# Tuning a minibinder against a DUF2911 domain

The target is a DUF2911 domain-containing protein from Chitinophagaceae: MKFLIGFALIFGLISCNEHKSQSPPRPTLVPKDSNLVKKDTANPYAPLDISPMDMSYFPVNYPIEKMSGKAAKLPVARVIYSRPHRQGRRIFGALLKYGEPWRLGANEATEIEFFQPVTIQNKKVPKGKYVMYCIPQQDNWQIVLNKNLNTWGLKTEPKYDAFKFEIPIQITNDPIEYFSMVFQKTDKGADLVMAWDTVLARLPIQF

The starting binder has 75 residues: MLTEKQKQIVFFAEDYYDIAKRYIKRYLEEEGGDKEIVKELKKRLKRVVKEVLENPKNFEGMSDKELILYIFENI

Computed backbone of the complex, before any changes:
């Protein structure tokens, strides 16, 4: 493989591109400052269908900082979702079929709220609440923002789909037992990081 | 004896207590949070969660989404 352009352009600043390594090194699967679910909370005798809720904000400490008087009146974003657990199952391509809608959680619909307009993949997303769901594929996820806020159940209502985004996935070394979503600050806004089993996906959000 | 719905409410409230504790720990350790504020937040969190754990019947009308929001918004 001729890789001279890649090597020359890098000027030896970092490791080489594409073909010696399949992708650039990735940070740890889930940030250590995320809402990690401890492994000891996975009770083997708990009913399989119990999936507690979680939520994540940007700014990440908004709920705590609001109570301390340091936060802005409104956050930028909030996601509320349930945390299904793996419990020894293969998830993507098995429990969750490729090409079929998945609610990015279990039980109740996943809801994302933007408290201001944001930009995702060069599309302007108005402030407001959206049901968010996913169509996982083998090498990417389609993330869908849907306006039907009172949906419960497994079936989606595509006629209320407002936005669709294709994002790549990363395969991780260690499986994540509980589905997790966290925001990570970036120079242009934040990434929504979503991870379960051995799959991690990032949705960059600008604001 | 708690009903099955009430047992579910108790289970979720305990999990949401753990989630909120992680936010408080992060605020203290990673954001340079004020120790006196953290002490007050831990006290408020215990109070809110204790309310749910001792009175799950009063929360049977909430969805799980409403319950986690209740706990976080009333700290």
């Amino acid at each position: 493989m001729k890789f001279l352009i890649g090597f020359a352009l890098i000027f030896g600043l970092i490791s080489c591109n594409e073909h010696k390594s399949q992708s650039p090194p990735r940070p740890t699967l889930v940030p250590k400052d995320s809402n990690l679910v401890k492994k000891d909370t996975a009770n083997p005798y708990a009913p399989l269908d119990i999936s507690p809720m979680d939520m994540s904000y940007f700014p990440v400490n908004y709920p705590i900082e609001k109570m301390s008087g340091k936060a802005a009146k409104l956050p930028v974003a909030r996601v509320i979702y349930s945390r299904p657990h793996r419990q020894g199952r293969r998830i993507f391509g098995a429990l969750l079929k490729y090409g079929e809608p998945w609610r990015l959680g279990a039980n109740e619909a996943t809801e994302i709220e933007f408290f201001q307009p944001v930009t995702i993949q060069n599309k302007k997303v108005p402030k407001g609440k959206y049901v968010m769901y996913c169509i996982p594929q083998q090498d990417n996820w389609q993330i869908v923002l849907n306006k039907n806020l009172n949906t419960w159940g497994l079936k989606t209502e595509p006629k209320y789909d407002a936005f669709k985004f294709e994002i790549p996935i990363q395969i991780t070394n260690d499986p994540i037992e509980y589905f997790s979503m966290v925001f990570q600050k970036t120079d242009k806004g934040a990434d929504l990081v979503m991870a379960w089993d051995t799959v991690l996906a990032r949705l960059p959000i600008q604001f | 004896m708690l009903t099955e719905k009430q047992k579910q409410i108790v289970f979720f409230a305990e999990d949401y207590y753990d989630i909120a504790k992680r936010y408080i720990k992060r605020y203290l350790e990673e954001e340079g949070g004020d120790k006196e504020i953290v002490k007050e937040l831990k006290k408020r969190l215990k109070r809110v969660v204790k309310e749910v754990l001792e009175n799950p019947k009063n929360f049977e009308g909430m969805s799980d989404k409403e319950l986690i929001l209740y706990i976080f918004e009333n700290i």

The binder's first and third helices meet a target strand running through Met53, Asp54 and Met55. Nearby, the target offers a helix bearing Pro63, Ile64 and Met67, and a loop carrying Glu108. All structures and outcomes here are computed predictions, and real binding may differ. Each design is compared with the baseline, the best one so far.

## 1. L41A and I68M

Does this design gain or lose affinity for the target?

Result: It gains a great deal of predicted affinity and becomes the baseline.

In the binder's second helix, Ala41 keeps leucine's contact with target Met67 and adds Ser68, which binder Glu40 and Arg44 now reach too. In the third helix, Met68 still touches target Met53 and Asp54 but leaves Met55. The smaller alanine may let its helix settle closer, though neither swap can be credited alone.

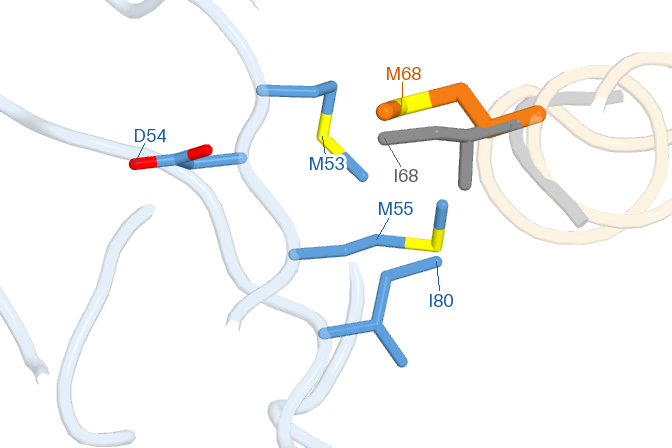
I68M beside target Met53, Asp54, Met55 and Ile80, with the old side chain gray, the new one orange and target residues blue. Each close-up shows one of several predicted models, with close polar atoms joined by dashes; some don't hold up in repeat predictions, and the text doesn't count them.

## 2. F12I

Does F12I help, hurt or make no difference?

Result: It helps in the prediction, giving a new baseline.

Both side chains at this first-helix position rest against target Met53. The binder shifts, bringing its Ile37 onto target Ile64 while losing hydrogen bonds elsewhere. The compact isoleucine may fit more easily, but the contacts offer no clear explanation.

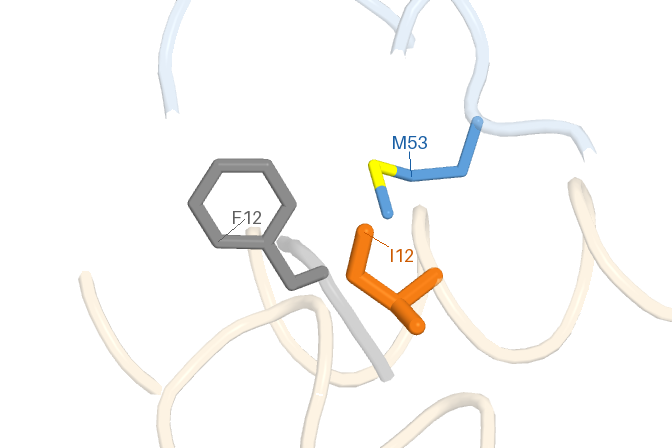
F12I beside target Met53.

## 3. Y23K

Would ordering Y23K give you a better binder?

Result: No, a much worse one is predicted.

Binder Tyr23, in the first helix, lies against target Pro63 and hydrogen-bonds to the Met55 backbone. Lysine keeps that bond but loses the packing. It also pairs with target Asp54, while binder Arg22 loses its own salt bridge there. A flexible, charged chain is probably a poor substitute for a ring on this nonpolar surface.

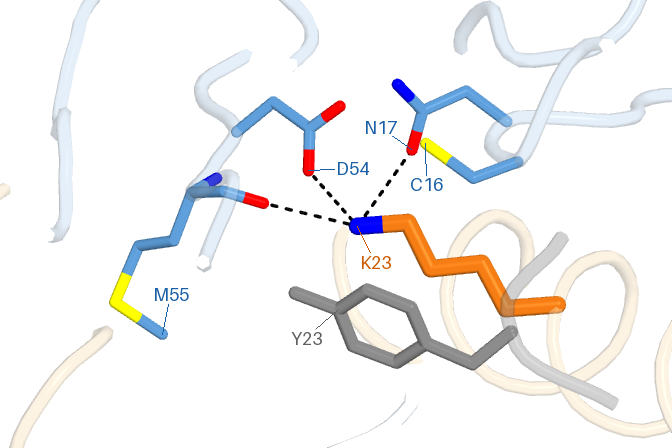
Y23K with target Asp54 and Met55.

## 4. F72L

Does F72L cost any binding?

Result: Yes, predicted binding falls.

From the third helix, binder Phe72 touches target Met55, Tyr57, Tyr62, Pro63 and Lys66. Leucine retains only Tyr57 and Lys66, and the backbone hydrogen bond to Lys66 disappears. The pose shifts too, so lost packing may be only part of the cause.

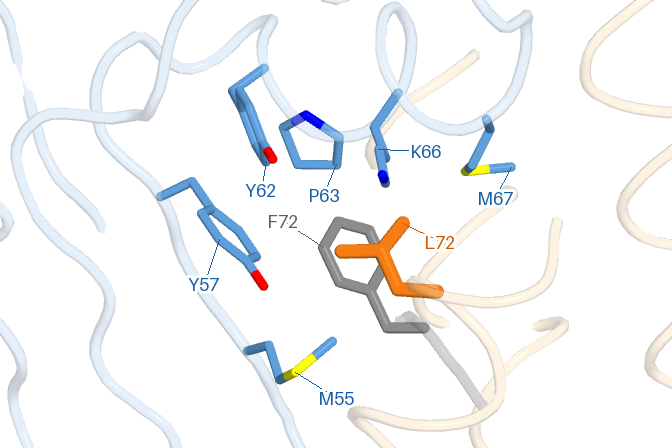
F72L among target Met55, Tyr57, Tyr62, Pro63, Lys66 and Met67.

## 5. R22F

Does the R22F design gain or lose affinity?

Result: It is predicted to lose affinity.

Binder Arg22, in the first helix, forms a salt bridge with target Asp54, while phenylalanine finds no lasting partner. The bridge seems to outweigh any repulsion from nearby target Arg83.

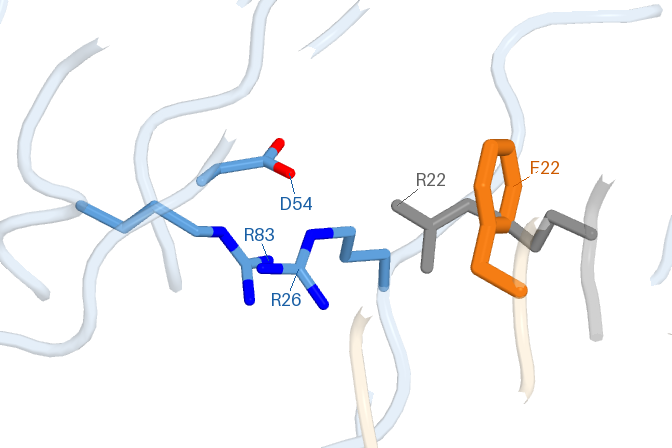
R22F with target Arg26, Asp54 and Arg83.

## 6. I19K and E29K

How would you rate this pair: helpful, harmful or neutral?

Result: Harmful to predicted binding.

Both swaps lie in the first helix. Lys19 touches target Asp54, as isoleucine does, and adds a hydrogen bond to the Met53 backbone, but binder Arg22 loses its salt bridge. Position 29 stays clear of the target. Disturbance around Asp54 is a plausible cause, though the swaps are not separated.

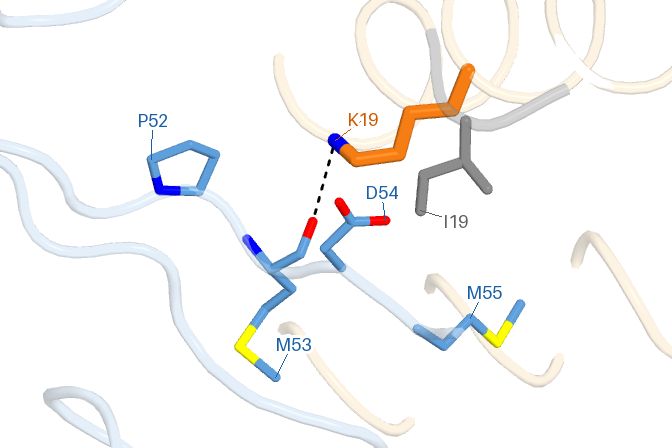
I19K beside target Pro52, Met53, Asp54 and Met55.

## 7. D64Q

Is D64Q worth ordering for tighter binding?

Result: No, an equivalent binder is expected, so the baseline stays.

Glutamine removes a negative charge from the third helix, close to target Glu108, and keeps the backbone hydrogen bond to that residue. It also reaches target Ser51 and Met53, while binder Met68 slips off Ile80. These changes may cancel out.

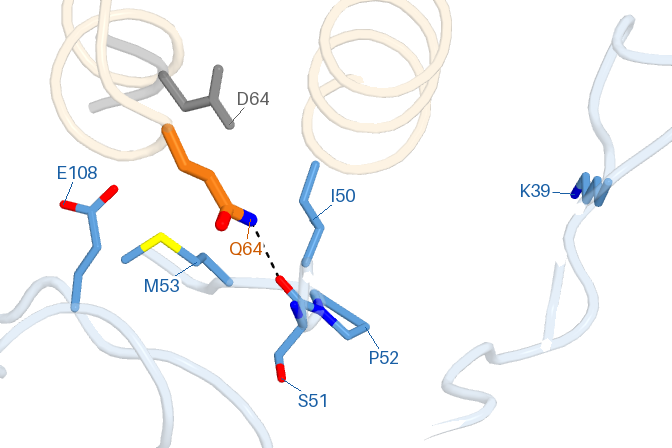
D64Q with target Ser51, Met53 and Glu108.

## 8. K21Q and L53M

Do these swaps cost anything in binding?

Result: No, predicted binding holds, and the baseline is unchanged.

Binder Lys21, in the first helix, only grazes target Asn17. Neither its replacement nor either residue at binder position 53, in the second helix, keeps a contact, which probably explains the indifference.

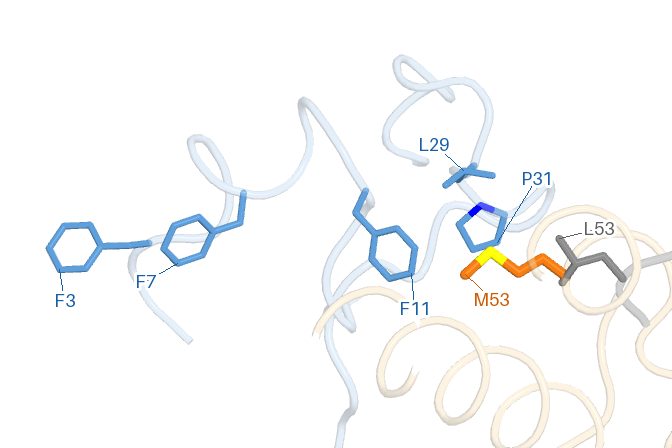
L53M with target Phe3, Phe7, Phe11, Leu29 and Pro31.

## 9. R26Y and M68Y

Does affinity rise or fall with two new tyrosines?

Result: It falls in the prediction.

Binder Arg26, in the first helix, touches target Val60 and hydrogen-bonds to Asn61; Tyr26 meets Asp49 and Ile50 instead. Tyr68 gives up methionine's packing against target Met53, Met55 and Ile80, and the salt bridge from binder Arg22 breaks. Either ring could be displacing the binder.

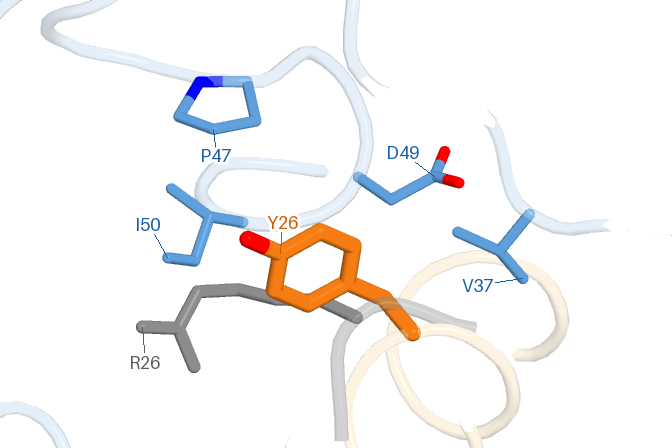
R26Y with target Val37, Pro47, Asp49 and Ile50.

## 10. E54D

Is E54D a help, a hindrance or neutral?

Result: Neutral for predicted binding, and it is not kept.

This second-helix swap shortens a binder side chain and preserves its charge. Neither version holds a target contact.

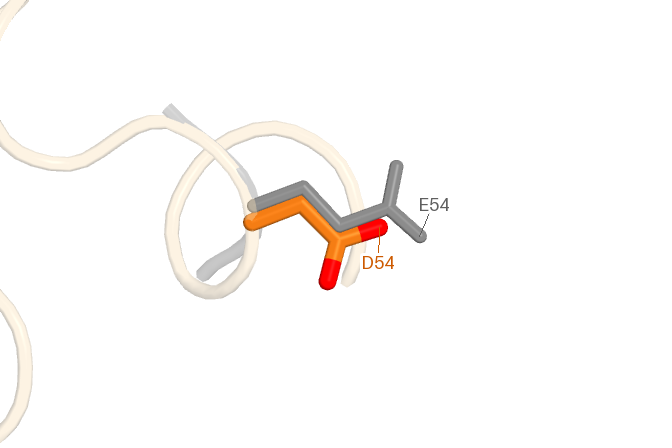
E54D, with no target residue near enough to draw.

## 11. F11L

Would F11L give you a better binder than the baseline?

Result: No, the two are predicted to be equivalent, so Phe11 stays.

In this baseline, Phe11 of the first helix merely brushes target Lys38, and leucine has no regular partner. The ring apparently contributes little.

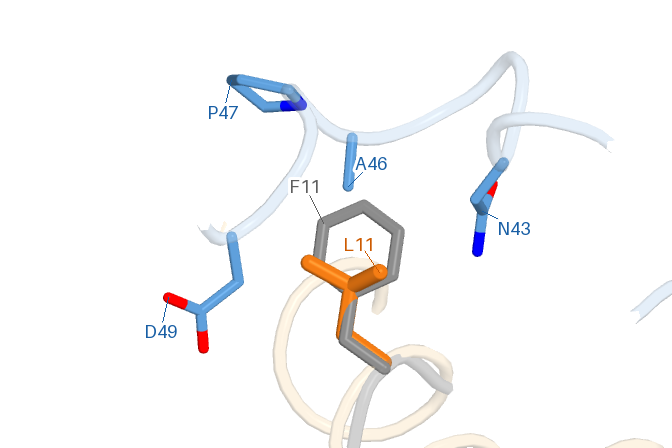
F11L with target Asn43, Ala46, Pro47 and Asp49.

## 12. D15N

Is any binding lost with D15N?

Result: No, predicted binding improves, and this design becomes the baseline.

Asn15, in the first helix, keeps aspartate's hydrogen bond to the target's Met53 backbone but leaves Pro52. Binder Arg26 gains a bond to the Phe183 backbone, while binder Lys65 loses its salt bridge with Glu111. A neutral amide, able to both donate and accept hydrogen bonds, may suit a strand that already carries acidic Asp54.

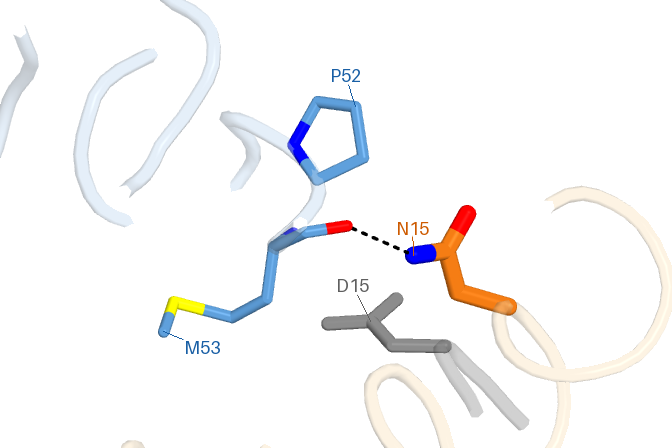
D15N beside target Pro52 and Met53.

## 13. L69M

Does the L69M design gain or lose affinity?

Result: Neither; predicted affinity is about the same, and Leu69 stays.

Methionine keeps this third-helix position against target Arg78 and extends to Met55 and Ile80. Extra contacts do not always bring an advantage.

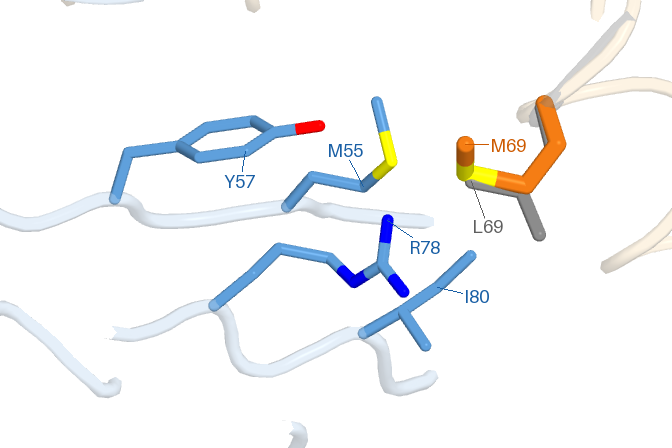
L69M with target Met55, Tyr57, Arg78 and Ile80.

## 14. I19Y

Does I19Y help, hurt or leave things level?

Result: It hurts predicted binding badly.

Tyr19 abandons target Asp54 to pack against Met55 and hydrogen-bond to its backbone. Binder Tyr23 loses touch with Met55 and Ile64, and binder Ile24 also leaves Ile64. As with lysine earlier, a longer side chain here seems to disrupt its neighbors.

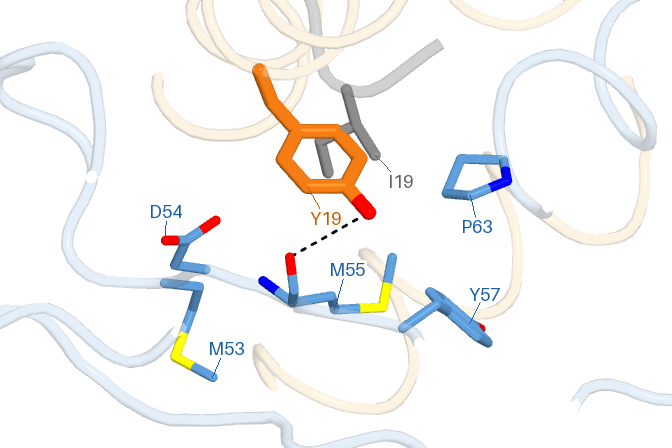
I19Y with target Met53, Asp54, Met55, Tyr57 and Pro63.

## 15. F72S

Would you get a better binder by ordering F72S?

Result: No, a comparable one is predicted, and Phe72 stays.

Of the ring's broad contacts, serine keeps only target Met55. The binder shifts, placing its Asn15, Tyr16 and Ala20 against target Met53, Met55 and Met67, respectively. This may compensate, and it suggests that lost packing alone cannot explain the leucine result.

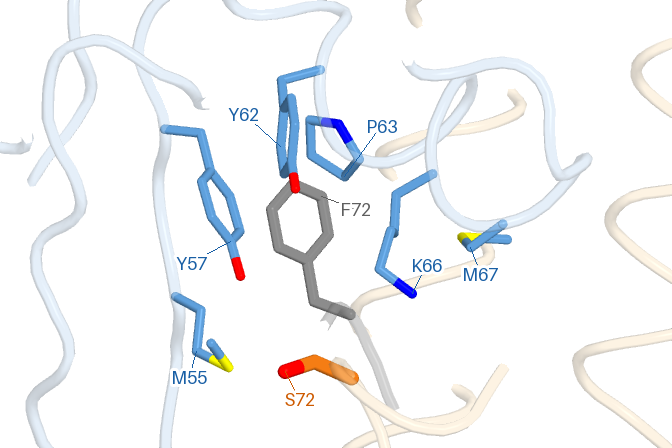
F72S among target Met55, Tyr57, Tyr62, Pro63, Lys66 and Met67.

## 16. F72Y

Does F72Y carry a cost in binding?

Result: Yes, predicted binding weakens.

Tyrosine keeps target Met55, Tyr57 and Lys66 but loses Tyr62, Pro63 and Met67, and binder Tyr23 comes away from Met55 and Ile64. Serine loses those contacts too without a penalty, so they do not explain the difference.

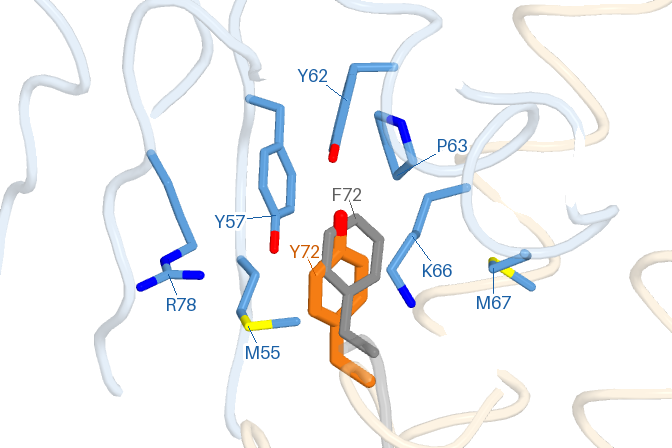
F72Y among target Met55, Tyr57, Tyr62, Pro63, Lys66, Met67 and Arg78.

## What this target wants

The best design carries F12I, D15N, L41A and I68M. It is predicted to bind far better than the start, with a confidently modelled interface: MLTEKQKQIVFIAENYYDIAKRYIKRYLEEEGGDKEIVKEAKKRLKRVVKEVLENPKNFEGMSDKELMLYIFENI

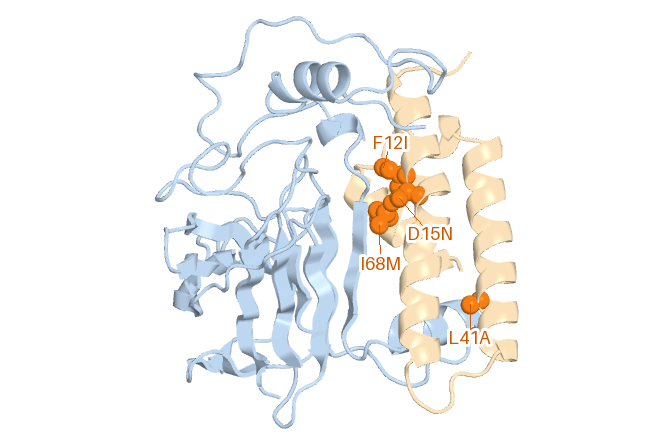
The final complex, with the target pale blue, the binder pale orange and side chains that differ from the start as orange spheres.

Along the target's Met53 to Met55 strand, the predictions favor a neutral hydrogen-bonding residue at binder position 15, compact nonpolar Ile19, and positively charged Arg22 paired with Asp54. Binder Tyr23 links that strand to the target helix at Pro63, Ile64 and Met67, where its ring appears important. Isoleucine is preferred to phenylalanine at position 12, and small Ala41 with flexible Met68 is favored as a pair.

Binder Phe72 covers a wide patch, yet serine does about as well, while leucine and tyrosine do worse. Binder Asp64 and Lys65 hold target Glu108 through backbone hydrogen bonds, and positions 64 and 69 tolerate the swaps tried.

The predictions argue against tyrosine at 19, lysine at 23, phenylalanine at 22, and the pairs I19K with E29K and R26Y with M68Y. Several of these make new contacts while breaking their neighbors' existing ones, so judge each swap by what happens across the whole interface.